The target was bacterial EPSP synthase (3-phosphoshikimate 1-carboxyvinyltransferase).

Target sequence: MIRPQKLHNIEIPEELIPNIIDEIPILSILAARSEGTLVLRHASELRFKESDRIKAIVQNLRQIGVEVEEFEDGFQVCGPQSFKGGKITTFGDHRIAMSFAIADLLSDEPIEPDDPDCAAVSFPDFYHILKSVVQA

Starting minibinder sequence: GKKERSKFRKFAEKNFEKAYEYFEELAEGVGNKKFRELFKFLVDIFENFFEKIADEFDKDGEENEEAEEAAEIIFKMMYEIMIEIIKKLQ

Structure prediction before any mutation:
């Protein structure tokens, strides 16, 4: 290879942060499984949601074997990384619980929440057929 | 006529609708109701995510290439992860 390609680095633009603030927990799961680096800054508001979500995301990702760097106003995750399973803390936060339930579907070993009832709430449905995309 | 939709909204509607239909067809083969419900939760999150971003671009025009590229990369990550989940549930 004549020169290495720059890894995909995606820093979420500051102006998008208010629009996606509640989806950041699930985005951390996607980023950990995807090739490239997701950089989140300007998201201090996350610390004042149902829980300190920056702390929750970082602590729980590390608990399931994912390297992650914490910032005061965000975090950074470089993927792809494997989810090795382990016990996680939901902090009573439904977004944290649901995001790590999604991660559990992708994990080599079970991801076990400290409050399994937090993740047992009915999830939204989505049955539709995507005919044109099947060719992909 | 109608206000012109942003380039990003046109991209998202076309590609998300295709992905949504594809994932729905694959999910029909999954016997575990809880996993189907988790998958639907993920799809609803990303539909809402792309709608919010498309609304922003519709308001401000398409002045921020970096934001457009970021949203497309996130969509690709969503697509790849959804495929991986479906494969594990089969």

All structures and binding effects described here were computed, not measured in a laboratory.

## Variant 1: positions 24 and 49

The starting binder, serving as the first reference, was changed from E to R at position 24 and F to V at position 49. Predicted binding was reduced, and the variant could not be placed reliably. Binder E24 had no lasting target contact, whereas F49, in the second helix, had rested against target I20 and L27. Valine may have been too short to reach them.

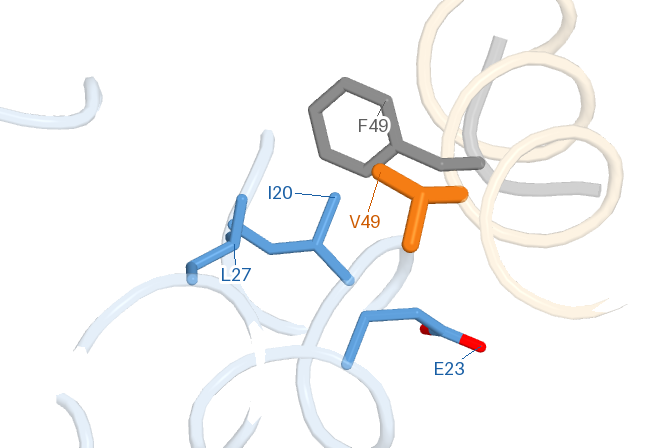
F to V at binder position 49, overlaid on the reference pose near target I20, E23 and L27, with the old side chain gray, the new orange and the target's residues blue. Each close-up shows one of several predicted models, with close polar atoms joined by dashes; the text goes by what most predictions agree on, which may be fewer bonds.

## Variant 2: positions 37 and 70

Changing E to N at position 37 and A to P at position 70 was expected to hurt binding. The complex became uncertain. Binder E37 had only grazed target F123, while A70 had sat against target P13. Proline lacks a backbone amide hydrogen and may have distorted the binder's third helix.

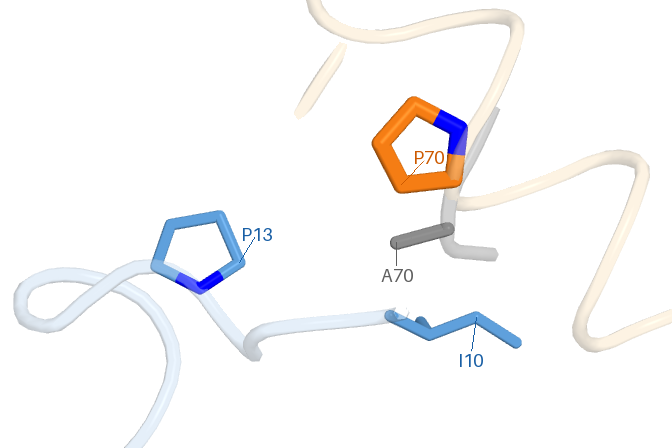
A to P at binder position 70, near target I10 and P13.

## Variant 3: position 52

A single change, K to E at position 52, was predicted to impair binding. The lysine had lain against target N19 and formed a salt bridge with target E23. No dependable complex emerged, plausibly because the charge reversal turned that attraction into repulsion.

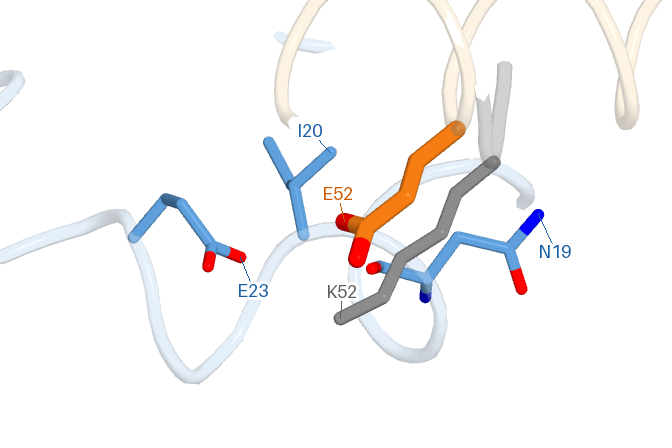
K to E at binder position 52, near target N19, I20 and E23.

## Variant 4: positions 37 and 45

E to F at position 37, together with I to E at position 45, was predicted to boost binding greatly. Where glutamate had offered little, the F37 ring met a hydrophobic patch of target M98, F123 and F126. Binder I45 had only brushed target E23; its replacement formed a salt bridge with target R95, although it lay near the similarly charged E23.

The binder also shifted, bringing its I74 against target L27. Neither change could be credited alone, and both entered the new reference.

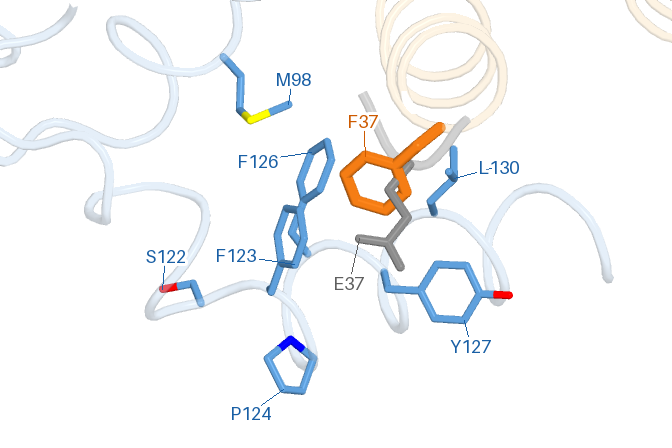
E to F at binder position 37, with target residues including M98, F123 and F126.

## Variant 5: positions 44 and 49

With D to I at position 44 and F to H at position 49, predicted binding fell sharply. Position 44 lost a faint contact with target I129. H49 hydrogen-bonded to target E23 and touched I26, but gave up the phenylalanine's contacts with I20 and L27. The binder moved, separating its F37 from target F123. The new hydrogen bond was probably poor compensation for lost hydrophobic packing.

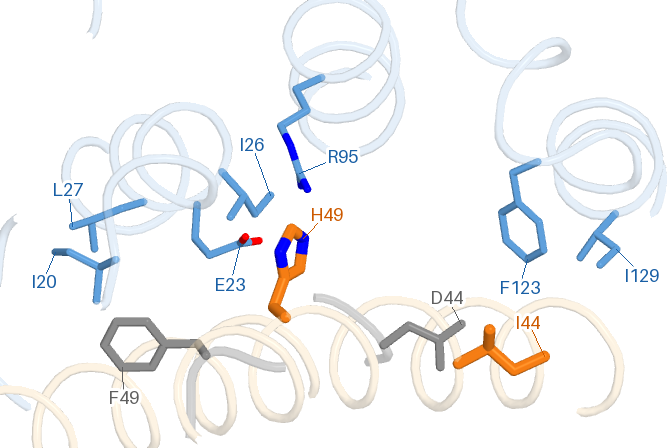
D to I at binder position 44 and F to H at position 49, with target residues including I20, E23, L27 and I129.

## Variant 6: positions 35 and 49

The next variant combined F to L at position 35 with F to N at position 49, which was expected to hurt binding badly. Its placement was unreliable. Binder F35 had scarcely reached target L105, so the likelier cause was putting a small, polar side chain where F49 had covered target I20, E23 and L27.

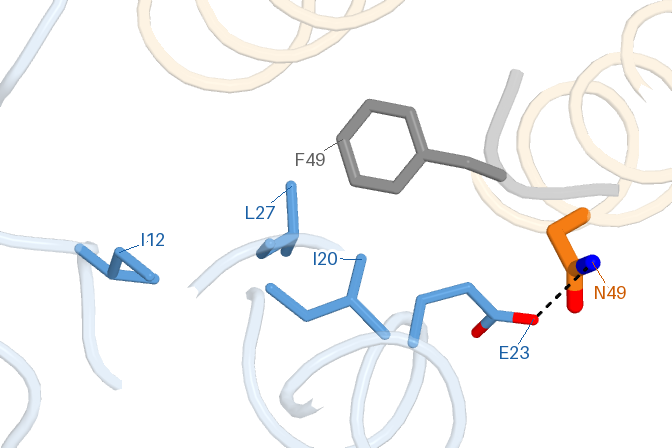
F to N at binder position 49, near target I20, E23 and L27.

## Variant 7: positions 45 and 74

E to R at position 45 and I to V at position 74 were together predicted to diminish binding. Arginine reversed the glutamate's relationships, pairing with target E23 while approaching the positive R95. Binder V74 still touched target L27. Pairing with R95 may have been the better arrangement, but the shorter side chain at 74 could also have been responsible.

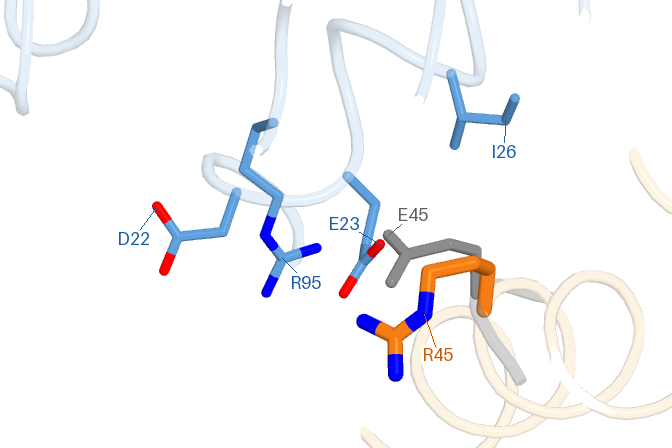
E to R at binder position 45, near target D22, E23 and R95.

## Variant 8: positions 56 and 88

Predicted binding was improved by E to V at position 56 with K to R at position 88. Valine kept the contact with target L16, a natural partner for a nonpolar side chain, and added N19. Like the lysine, R88 lay against target L106 and hydrogen-bonded to its backbone. It lost a bond to the target S107 backbone but gained a salt bridge with D108, despite the nearby positive R33.

Binder I74 also reached target I12. Both changes were carried into the reference, their separate contributions unknown.

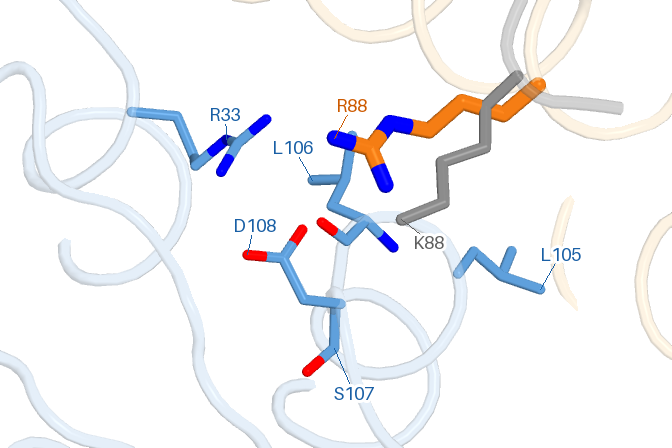
K to R at binder position 88, near target R33, L106 and D108.

## Variant 9: positions 49 and 66

Changing F to K at position 49 and E to L at position 66 was predicted to impair binding severely. The model found no convincing arrangement. Binder E66 had touched target P13 and sat near the negative E11, so removing its charge might have seemed useful. Lysine at 49, however, probably substituted poorly for the ring against target I20, even with E23 available as a charge partner.

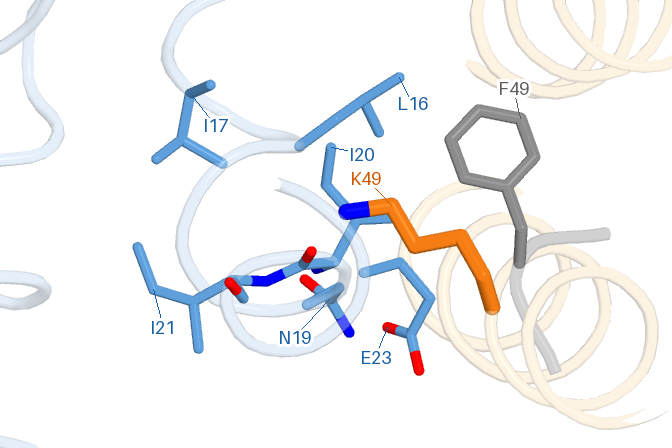
F to K at binder position 49, overlaid on the reference pose near target L16, I20 and E23.

## Variant 10: positions 37 and 88

F to I at position 37, paired with R to E at position 88, greatly reduced predicted binding. Isoleucine held none of the ring's contacts with target M98, F123 and F126. Binder E88 only skimmed target L105 and L106, losing the backbone hydrogen bond and the D108 salt bridge, neither of which a carboxylate could supply. The binder shifted, and either loss could have mattered.

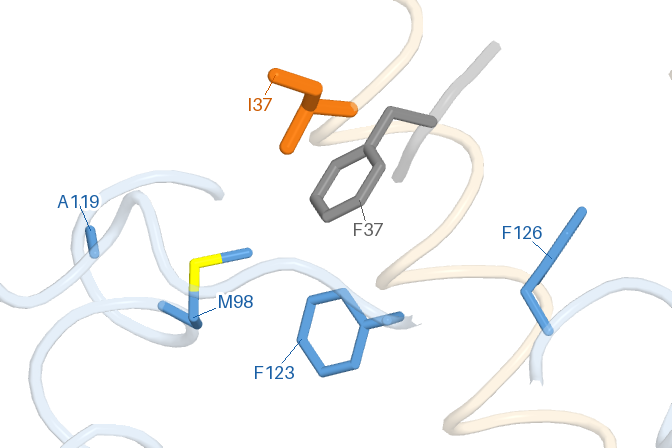
F to I at binder position 37, near target M98, F123 and F126.

## Variant 11: positions 77 and 84

The combination of M to L at position 77 and E to I at position 84 was expected to hurt binding considerably. No trustworthy complex was obtained. Binder M77 had fitted against target I10, L30 and S34, where branched leucine might have sat less easily. E84 had touched target L106 and formed a salt bridge with R33, which isoleucine could not reproduce.

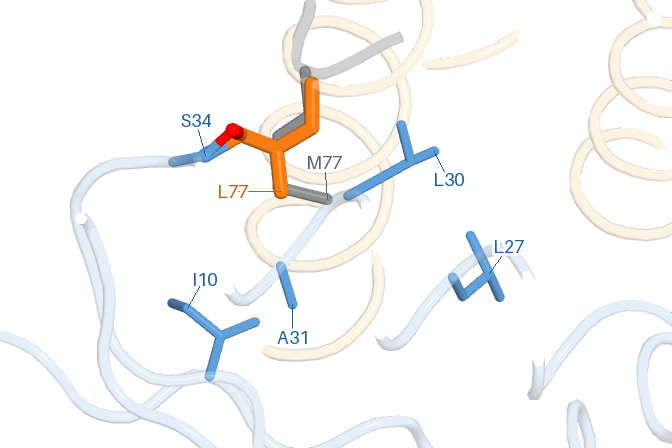
M to L at binder position 77, near target I10, L30 and S34.

## Variant 12: position 53

On its own, I to M at position 53 was predicted to improve binding. Local contacts did not explain this, since methionine only grazed target L16 and I20, against which isoleucine had packed.

The binder instead settled differently. Its N32 hydrogen-bonded to the target S132 backbone, and both N32 and F35 met target V133. These gains may have outweighed the loss of binder K34's salt bridge with target D104 and of F37's contacts with target M98 and F123. This variant became the reference.

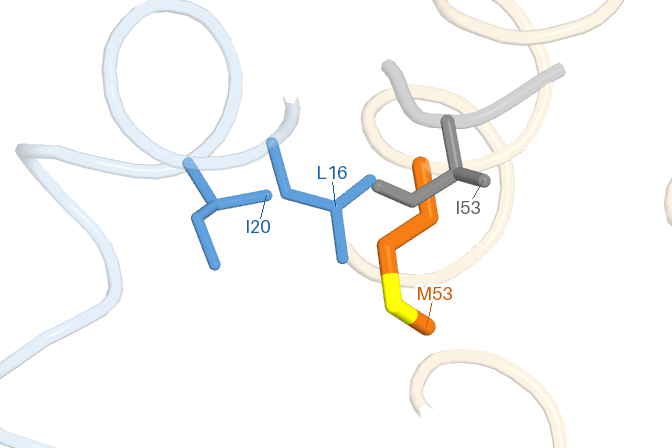
I to M at binder position 53, near target L16 and I20.

## Variant 13: positions 41 and 69

Predicted binding dropped steeply with F to W at position 41 and E to Y at position 69. Neither side chain at 69 engaged the target steadily. W41 kept target M98 and gained I102, but lost F123 and F126. The larger ring may have displaced the binder, whose N32 and F35 no longer held target S132 and V133.

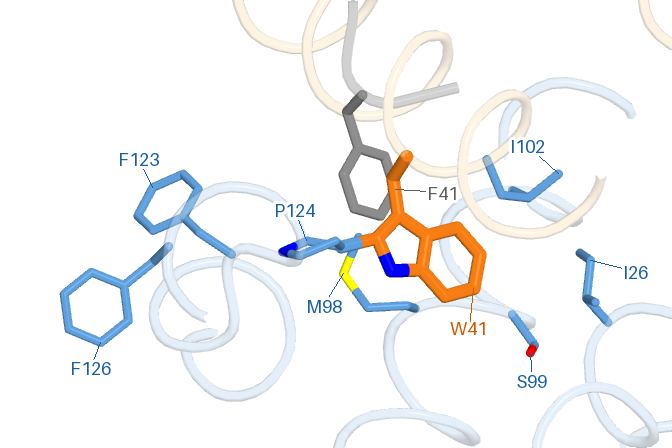
F to W at binder position 41, with target residues including M98, I102, F123 and F126.

## Variant 14: position 49

F to M at position 49, made alone, was predicted to diminish binding greatly. The ring had spanned target I20, E23, I26 and L27, whereas methionine retained only E23. The binder's N32 and F35 contacts also vanished, and new ones from its F37 and N48 apparently did not compensate. Hydrophobicity alone thus seemed insufficient here.

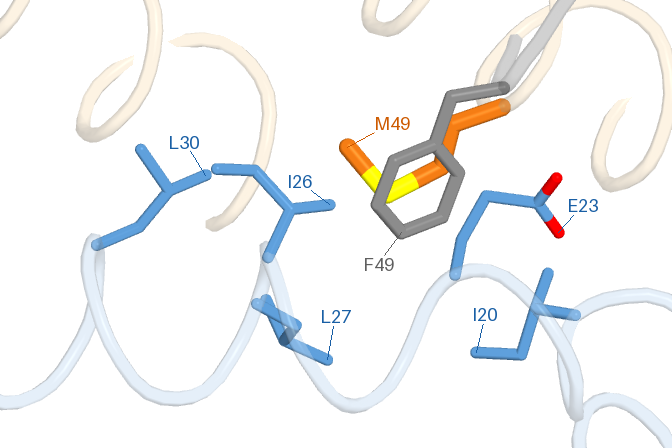
F to M at binder position 49, near target I20, E23, I26 and L27.

## Variant 15: positions 40 and 49

K to Y at position 40 with F to M at position 49 was expected to hurt binding substantially. Position 40 had no stable target partner before or after. M49 again touched only target E23, and the hold on target S132 and V133 was lost, so the methionine was probably explanation enough.

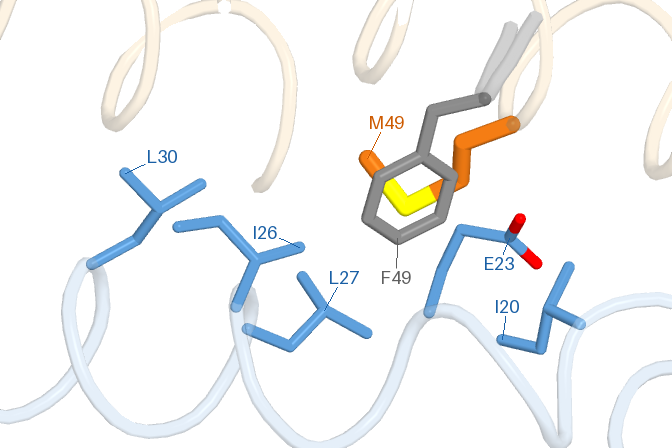
F to M at binder position 49 in variant 15, near target I20, E23, I26 and L27.

## Variant 16: positions 34 and 49

When K to R at position 34 accompanied F to M at position 49, predicted binding was much reduced. Binder R34 lost the lysine's faint contacts around target H128 to V133. M49 reached target I20, E23 and L27, but not I26, and binder N32 and F35 again disengaged. The rigid ring may have helped position the whole helix in a way flexible methionine could not.

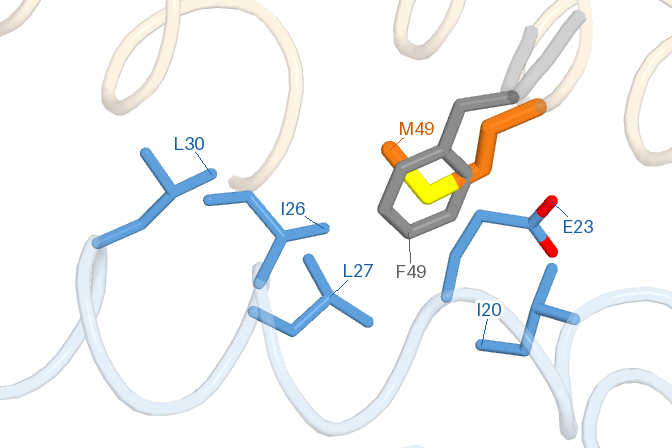
F to M at binder position 49 in variant 16, near target I20, E23, I26 and L27.

## The overall best design

Variant 12 was the best design, with a confidently modelled interface and predicted binding far better than at the start. It carried five changes: E to F at position 37, I to E at 45, I to M at 53, E to V at 56 and K to R at 88.

Final sequence: GKKERSKFRKFAEKNFEKAYEYFEELAEGVGNKKFRFLFKFLVDEFENFFEKMADVFDKDGEENEEAEEAAEIIFKMMYEIMIEIIKRLQ

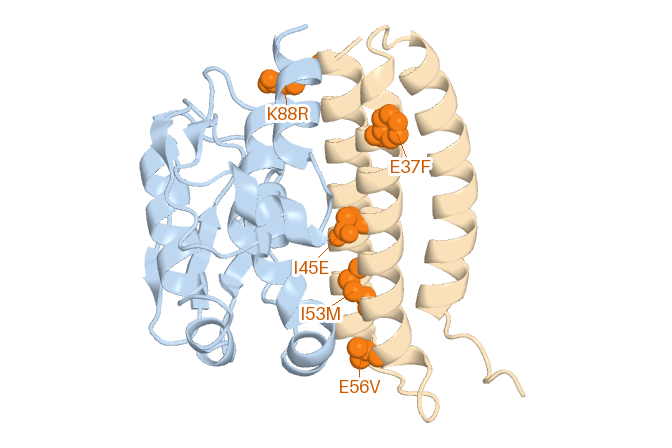
The final complex, with the target pale blue, the binder pale orange and side chains that differ from the start as orange spheres.

## What the predictions favored

The predictions favored a broad hydrophobic face on the binder's second and third helices. Phenylalanine at 49, against target I20, E23, I26 and L27, had the strongest support, as every variant replacing it fared worse. Binder F41 covered target M98, F123 and F126, while nonpolar I74, M77, M78 and I81 lay along target L27 and L30. V56 met target L16, and M53 accompanied a pose that brought binder N32 and F35 to target V133.

Among charged residues, the favored design had a positive side chain at 52 for target E23, a negative one at 84 for target R33, and a hydrogen-bond donor at 88 for the target L106 backbone. F37 and E45 arrived together with a large predicted gain, but their initial packing and salt bridge did not persist in the final model.

The clearest changes to avoid were methionine at 49 and glutamate at 52. Smaller or polar residues at 49, tryptophan at 41, proline at 70, and the loss of M77, E84 or R88 also looked unfavorable, although each was tried only alongside another change.